An aspartate sits amid the helical site on this transposase from Actinomycetaceae, placing a negative charge right beside a hydrophobic patch. The binder is a 126-residue nanobody. All structures and binding effects here are computed, not measured.

The target sequence is: MSEKKPRKSYTPEFRRDAASIVIDQGVRIVSVAHELGVGEALLGRWVKHERERRQAEETGTPTTAFTC

The starting nanobody is: QVQLQESGGGLVMTGGSLRLSCAVSGRTIFVTIIAWFRQAPGKEREFVSGMRLSTGTTYSADSVKDRFTISRDKTKNTVYLQMNSLKPEDTAVYYCAARDIRNQSPSLGESEFDYWGQGTQVTVSS

Backbone model:
């Protein structure tokens, strides 16, 4: 039985939603990170991954596996 | 806060169609899902259809997925529910609901939605 570590609800959906606020709403990373209680560097990585995913979808290029 | 205003309800014959609108206003940047619920007299409020705004992904209850379509006008903060092939059992008050990004439940149950409209009556007669 593996031990399940508690987390701050950082599901794939949360990551994409948070990144999408930055990308689609034009809100600065520092502001979104502060409001949501997420580290700026972590949110920055989520924003980068979402931009890459969107670019791959537009061109048909497969995305790499998500890593944290 | 987030405010939701439903419109488009009314009386329609079996087999008819209606389009509901949900105007979303206020502090909307953290809203992640807009959904429609419905409640018939004496019954629990049940999920009908929803959309995750970041991806456009839609969800629908099995009982309506062939007949109801959720959509969004990106130039407006408005979400629509197109209801076709209406049946008497679709008679209910229809509510628009919004979920804040801080709610991370994998469920789409009514308790997982943070903001609610006042509802619009849909009555389907034979």
């Amino acid at each position: 039985m593996s031990e399940k570590k508690p987390r701050k609800s950082y599901t794939p959906e949360f990551r994409r939603d948070a990144a999408s606020i930055v990308i689609d709403q034009g809100v600065r990373i520092v502001s979104v990170a502060h409001e949501l209680g997420v580290g700026e560097a972590l949110l920055g990585r989520w924003v980068k991954h979402e931009r890459e995913r969107r670019q791959a979808e537009e061109t048909g290029t497969p995305t790499t596996a998500f890593t944290c | 806060q987030v405010q939701l205003q439903e419109s488009g309800g009314g009386l329609v014959m079996t087999g008819g169609s209606l389009r509901l609108s949900c105007a979303v206003s206020g502090r909307t940047i953290f809203v992640t899902i807009i959904a429609w619920f419905r409640q018939a007299p004496g019954k629990e409020r049940e999920f009908v259809s929803g959309m995750r705004l970041s991806t456009g992904t839609t969800y629908s209850a099995d009982s309506v997925k062939d007949r109801f379509t959720i959509s969004r006008d990106k130039t407006k903060n408005t979400v629509y529910l197109q209801m076709n092939s209406l049946k008497p059992e679709d008679t209910a008050v229809y509510y628009c609901a919004a979920r804040d990004i801080r709610n991370q439940s994998p469920s789409l149950g009514e308790s997982e939605f943070d903001y609610w409209g006042q509802g619009t009556q849909v009555t389907v007669s034979s």

Numbering runs sequentially along each chain, with no antibody scheme. That aspartate, the target's Asp17, initially meets the nanobody's Thr32 in CDR1, Arg52 and Ser54 in CDR2, and Ile101 in CDR3.

Can the mutant with Phe30Tyr and Asn103Arg out-bind the starting nanobody? Yes, it is predicted to. In CDR1, Tyr30 rests against the target's Ile21, Glu35 and Leu36, just as phenylalanine does, while neither residue at CDR3 position 103 makes a steady contact. The contacts do not explain the gain or assign it to either substitution. Both are carried forward.

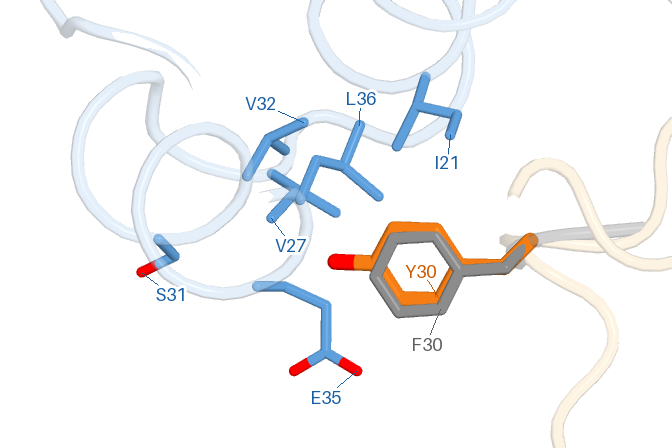
Phe30Tyr, with the old side chain gray, the new one orange, and target residues including Ile21, Glu35 and Leu36 blue. Each close-up shows one of several predicted models, with close polar atoms joined by dashes; the text counts only contacts that most of the models share.

How do Arg52Lys and Ile101Leu affect the favorability of binding? It drops sharply in the prediction. In the best design so far, Arg52 lies against target Glu13 and forms a salt bridge with Asp17, while Ile101 fits among target Phe14, Asp17, Ala18 and Leu36. Charge and hydrophobicity are conserved, yet the mutant cannot be placed reliably, which suggests that shape matters. Neither substitution is kept.

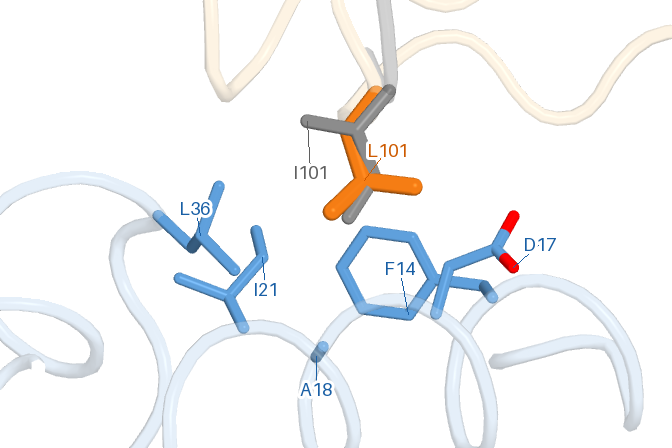
Ile101Leu beside target Phe14, Asp17, Ala18 and Leu36.

Is the pairing of Thr32Arg and Gln104Ile affinity-enhancing, affinity-reducing or neutral? Strongly affinity-reducing, as modelled. Thr32 touches target Asp17, and CDR3's Gln104 leans on target Phe14, but the mutant has no dependable pose and is dropped. Arginine near an acid and isoleucine near a ring sound sensible, but either may fit poorly.

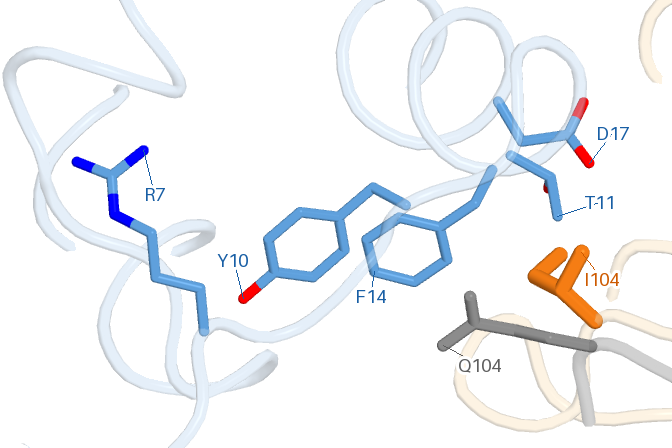
Gln104Ile beside target Tyr10, Thr11 and Phe14.

How does the mutant with Tyr30Asp and Ile101Phe stack up against the best design so far? Far behind in predicted binding, so it is discarded. Both original residues touch target Leu36, and no convincing complex forms with their replacements. An acid near target Glu35 could be repelled, and a ring at nanobody position 101 could crowd the patch.

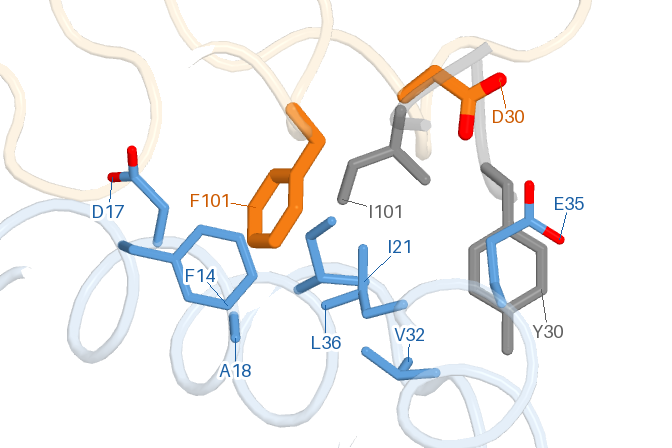
Tyr30Asp and Ile101Phe with target Phe14, Ile21, Glu35 and Leu36.

Is Ile101Met likely to harm binding? Yes, the predicted harm is large. Methionine retains isoleucine's contacts with target Phe14, Asp17, Ala18 and Leu36 and also reaches Ile21, so lost contacts are not the explanation. A flexible chain may fill this spot less snugly than the branched isoleucine, which stays.

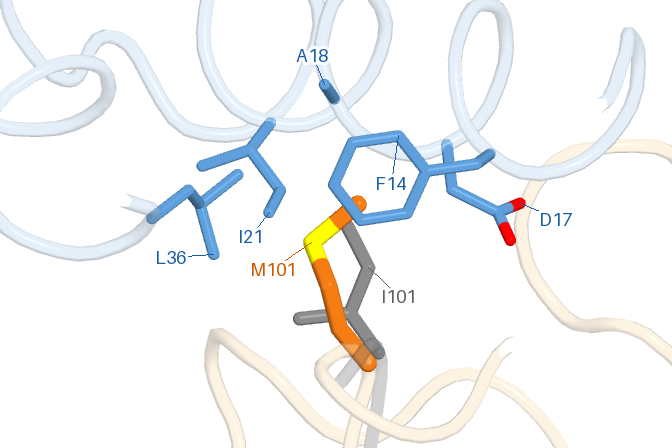
Ile101Met among target Phe14, Ala18, Ile21 and Leu36.

How should the mutant with Ile29Leu and Tyr30Gly be classified? As greatly reducing computed affinity. In CDR1, Ile29 touches target Gln25 and Tyr30 covers target Ile21, Glu35 and Leu36. Glycine removes the ring and may loosen the loop, plausibly explaining why the mutant's placement is uncertain, though leucine could contribute. Both are rejected.

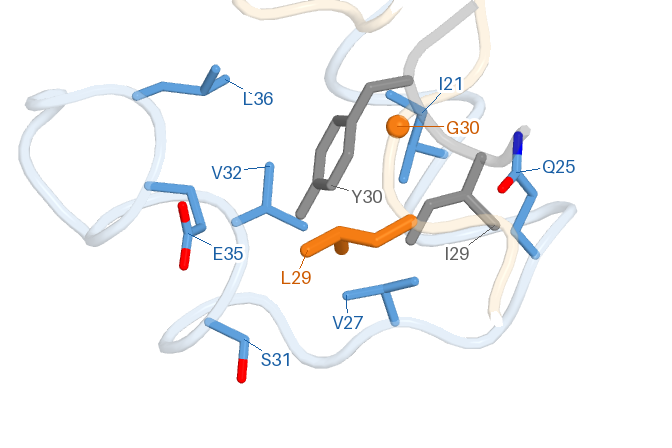
Ile29Leu and Tyr30Gly near target Ile21, Gln25, Glu35 and Leu36.

Can Ile101Leu alone out-bind the best design so far? No, it is predicted to fall far short. Isoleucine's packing between target Phe14 and Leu36 gives way to an unresolved pose. Leucine has the same atoms but branches one carbon farther out, so this spot seems sensitive to shape. Ile101 remains.

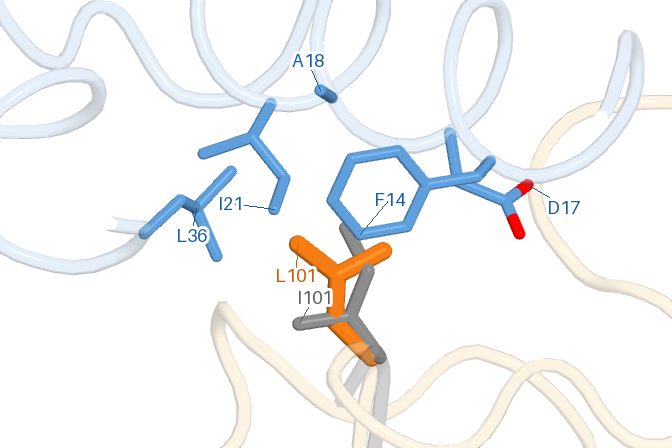
Ile101Leu among target Phe14, Ala18, Ile21 and Leu36.

What do Tyr30Phe and Arg103Ile do to the favorability of binding? It goes down in the model. Either ring contacts target Ile21, Glu35 and Leu36, and nanobody position 103 has no stable partner before or after. The contacts leave the loss unexplained, and Tyr30 and Arg103 stay.

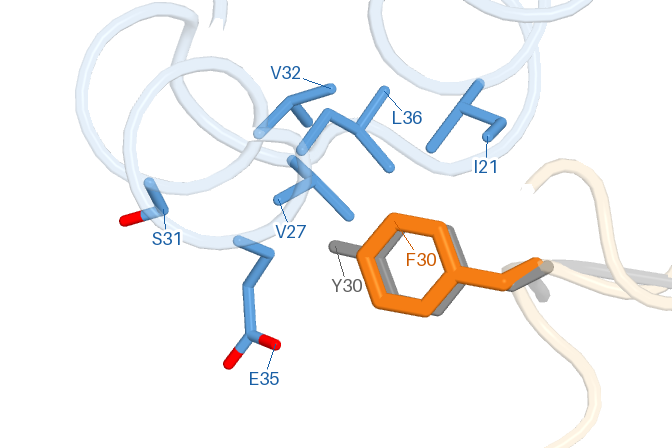
Tyr30Phe beside target Ile21, Glu35 and Leu36.

Do Ile29Asn and Ile101Leu enhance affinity, reduce it or leave it alone? They are predicted to reduce it greatly, and are dropped. The original isoleucines meet the target's Gln25 and hydrophobic patch respectively, whereas the mutant finds no trustworthy position. Ile101Leu is damaging alone, so the asparagine's effect cannot be read.

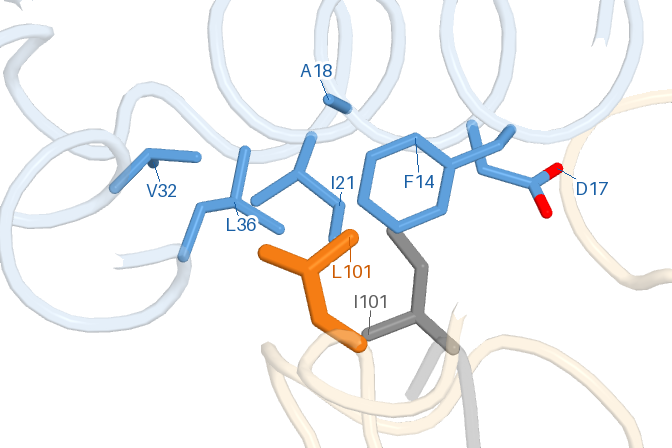
Ile101Leu with target Phe14, Ile21, Val32 and Leu36.

Where does the mutant with Ile101Leu and Arg102Tyr stand against the best design so far? Far behind on computed binding. CDR3's Arg102 forms a salt bridge with target Glu35, which tyrosine cannot do, and no reliable arrangement emerges. The leucine could account for the loss by itself, however. Neither is retained.

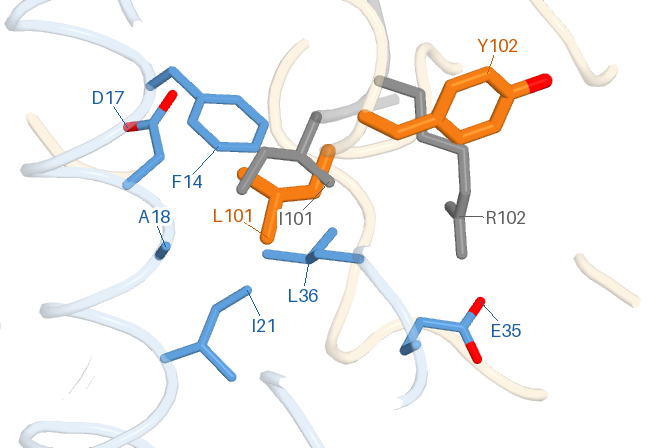
Ile101Leu and Arg102Tyr near target Phe14, Glu35 and Leu36.

Are Arg27Asn and Thr32Ser likely to harm binding? No, they are predicted to help, and both are carried forward. In CDR1, Arg27 only grazes target Glu35 and asparagine has no lasting contact, while Ser32 touches target Asp17 more lightly than threonine. Elsewhere, hydrogen bonds appear from Ile29's backbone to target Gln25 and from Gln104 to target Thr11's backbone, and Arg102 reaches target Leu36. Smaller side chains may let the loops settle, though neither substitution can be credited alone.

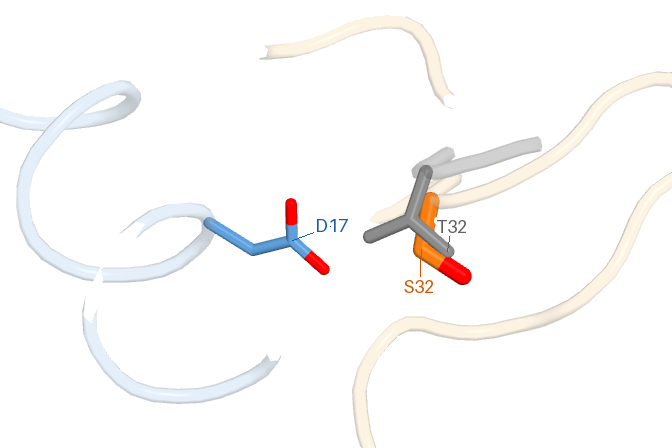
Thr32Ser beside target Asp17.

Is the mutant with Arg52Pro and Ile101Tyr affinity-enhancing, affinity-reducing or neutral? Severely affinity-reducing, by prediction, so it is set aside. Proline cannot replace Arg52's salt bridge to target Asp17, and tyrosine may be too bulky for Ile101's place beside target Ala18. No credible pose remains to show which matters more.

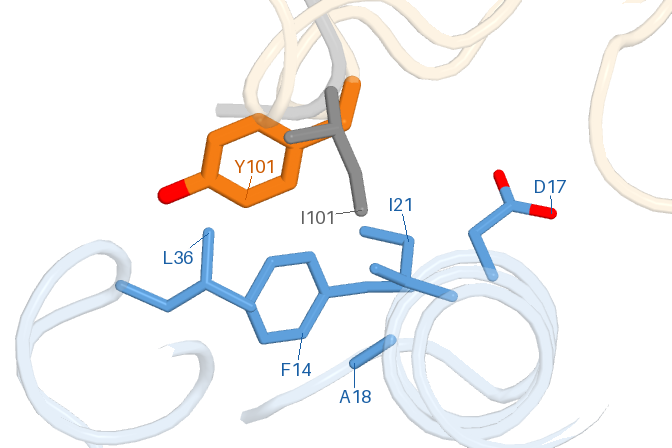
Ile101Tyr among target Phe14, Asp17, Ala18 and Leu36.

Can the mutant with Tyr30Asp and Ile101Gln out-bind the best design so far? No, its modelled binding falls far short. Two residues covering the target's hydrophobic patch become charged or more polar, and the docking becomes uncertain. Poorer burial around target Leu36 is a plausible cause. Neither is adopted.

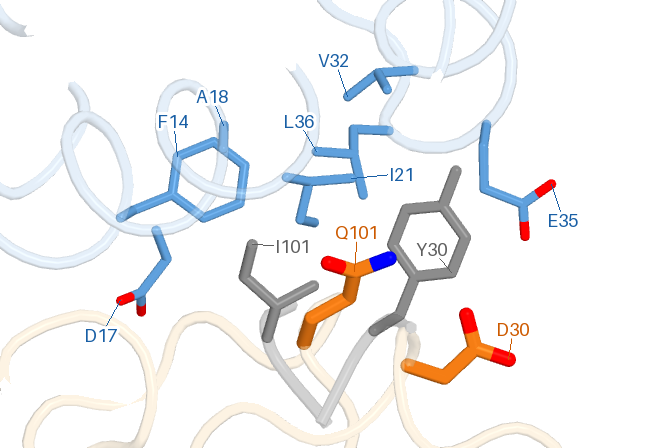
Tyr30Asp and Ile101Gln, laid onto the earlier design's pose, near target Phe14, Ile21, Glu35 and Leu36.

How does Arg102Asp affect the favorability of binding? It is computed to go down. Arginine lies against target Glu35 and Leu36, pairing with Glu35's charge and hydrogen-bonding to its backbone. Aspartate instead forms a salt bridge with target Lys4, which apparently does not repay those losses. Arg102 stays.

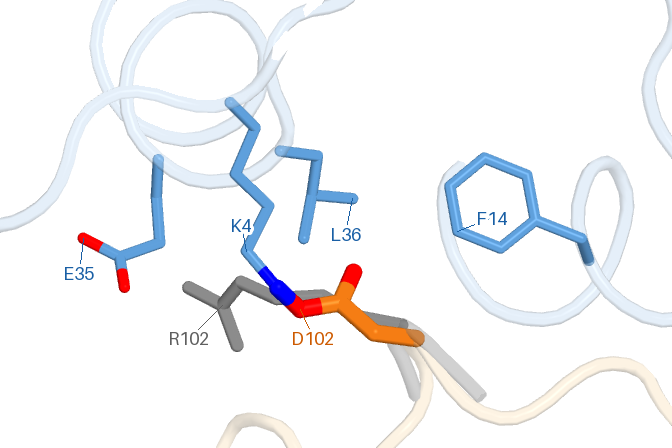
Arg102Asp with target Lys4, Glu35 and Leu36.

Which affinity category does Arg103Ser fall into? Affinity-reducing, in the prediction. Neither side chain holds a steady contact, so the cause is unclear, although arginine's positive charge may complement this acidic site from a distance. Arg103 is kept.

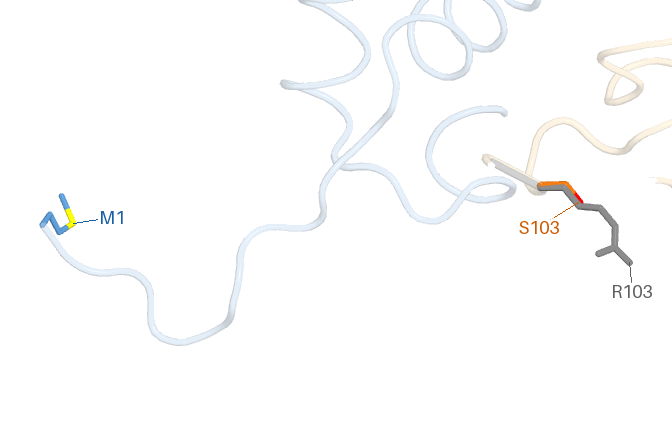
Arg103Ser with target Met1.

How does Tyr30Val compare with the best design so far? It trails far behind in expected binding. Tyrosine spans target Ile21, Glu35 and Leu36, while the valine mutant has no well-defined placement. Valine is hydrophobic but short, suggesting that the ring's reach and broad face matter. Tyr30 remains.

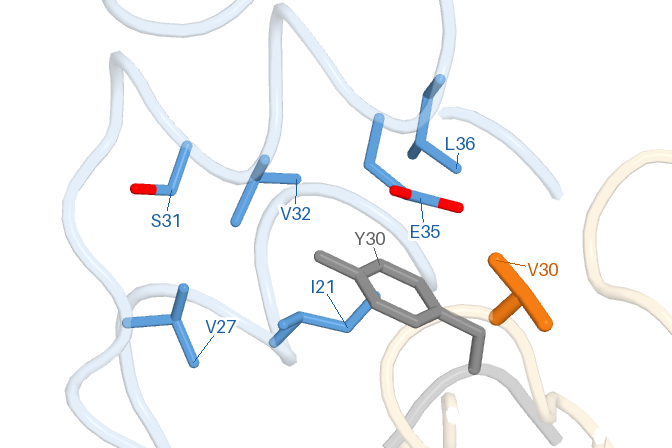
Tyr30Val beside target Ile21, Glu35 and Leu36.

Are Arg52Trp and Ser54Asn likely to harm binding? Yes, heavy harm is predicted, and both are discarded. Target Asp17 normally takes a salt bridge from Arg52 and a hydrogen bond from Ser54, but the mutant yields no reliable complex. Losing the positive charge may contribute, though the substitutions cannot be separated.

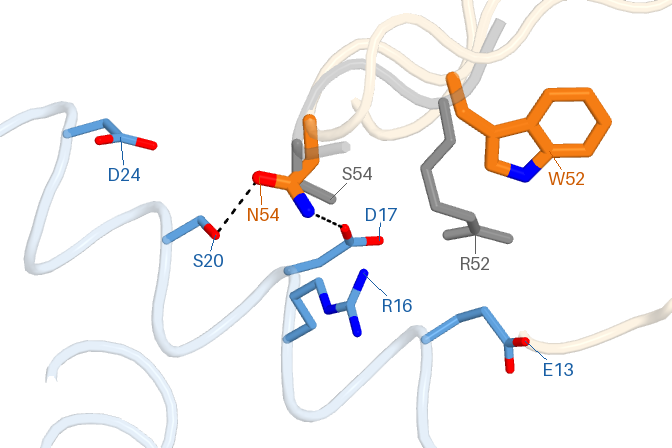
Arg52Trp and Ser54Asn near target Glu13, Arg16 and Asp17.

Does Ser54Tyr count as affinity-enhancing, affinity-reducing or neutral? Affinity-enhancing, as modelled, and it is kept. Tyrosine gives up serine's hydrogen bond to target Asp17 but still touches that residue and extends across Ser20, Ile21 and Gln25. Nanobody Ile29 loses its backbone hydrogen bond to target Gln25 and gains contact with Ile21, while Arg52 adds packing against target Asp17. Broader coverage of the helix seems to outweigh the lost bonds.

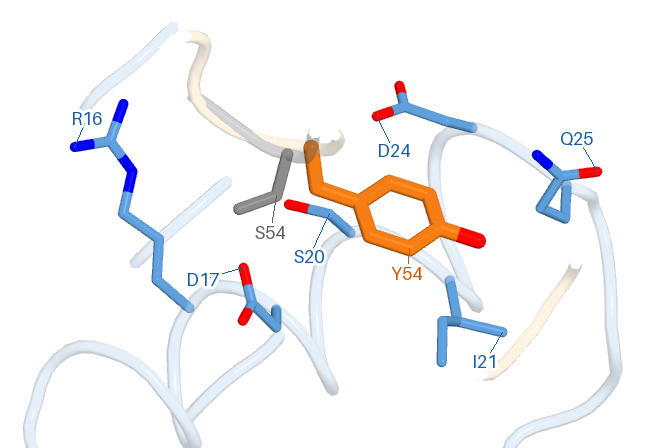
Ser54Tyr beside target Asp17, Ser20, Ile21 and Gln25.

Which design is best overall? The one carrying Arg27Asn, Phe30Tyr, Thr32Ser, Ser54Tyr and Asn103Arg. It is predicted to bind far better than the starting nanobody, with moderate confidence in its modelled interface.

Its sequence is: QVQLQESGGGLVMTGGSLRLSCAVSGNTIYVSIIAWFRQAPGKEREFVSGMRLYTGTTYSADSVKDRFTISRDKTKNTVYLQMNSLKPEDTAVYYCAARDIRRQSPSLGESEFDYWGQGTQVTVSS

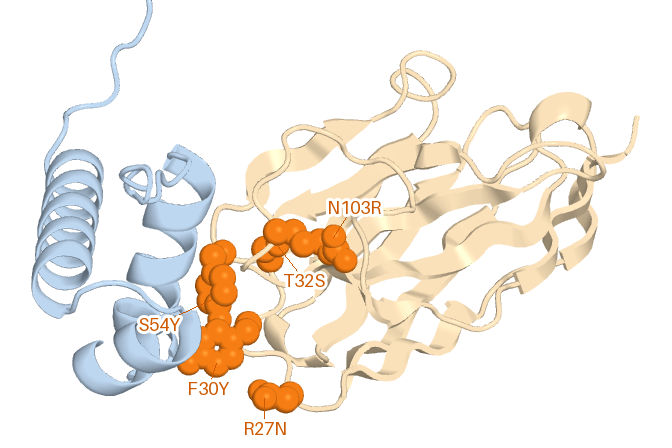
The whole final complex, with the target pale blue, the nanobody pale orange, and side chains that differ from the start as orange spheres.

What does this target want from a binder? The predictions favor isoleucine at binder position 101, fitted against target Phe14, Asp17, Ala18 and Leu36, together with an aromatic ring at 30 over target Ile21, Glu35 and Leu36, and tyrosine at 54 along the helix. They favor arginine at 102 for target Glu35, and at 103 despite its lack of steady contact. The binder's Arg52 pairs with target Asp17, while its Ile29 and Gln104 extend the interface, though none of these is tested alone. Smaller residues at 27 and 32 are favored as a pair.

The predictions argue against reshaping binder position 101, even to leucine or methionine, removing the ring at 30, reversing the charge at 102, or trading the arginine at 103 for serine.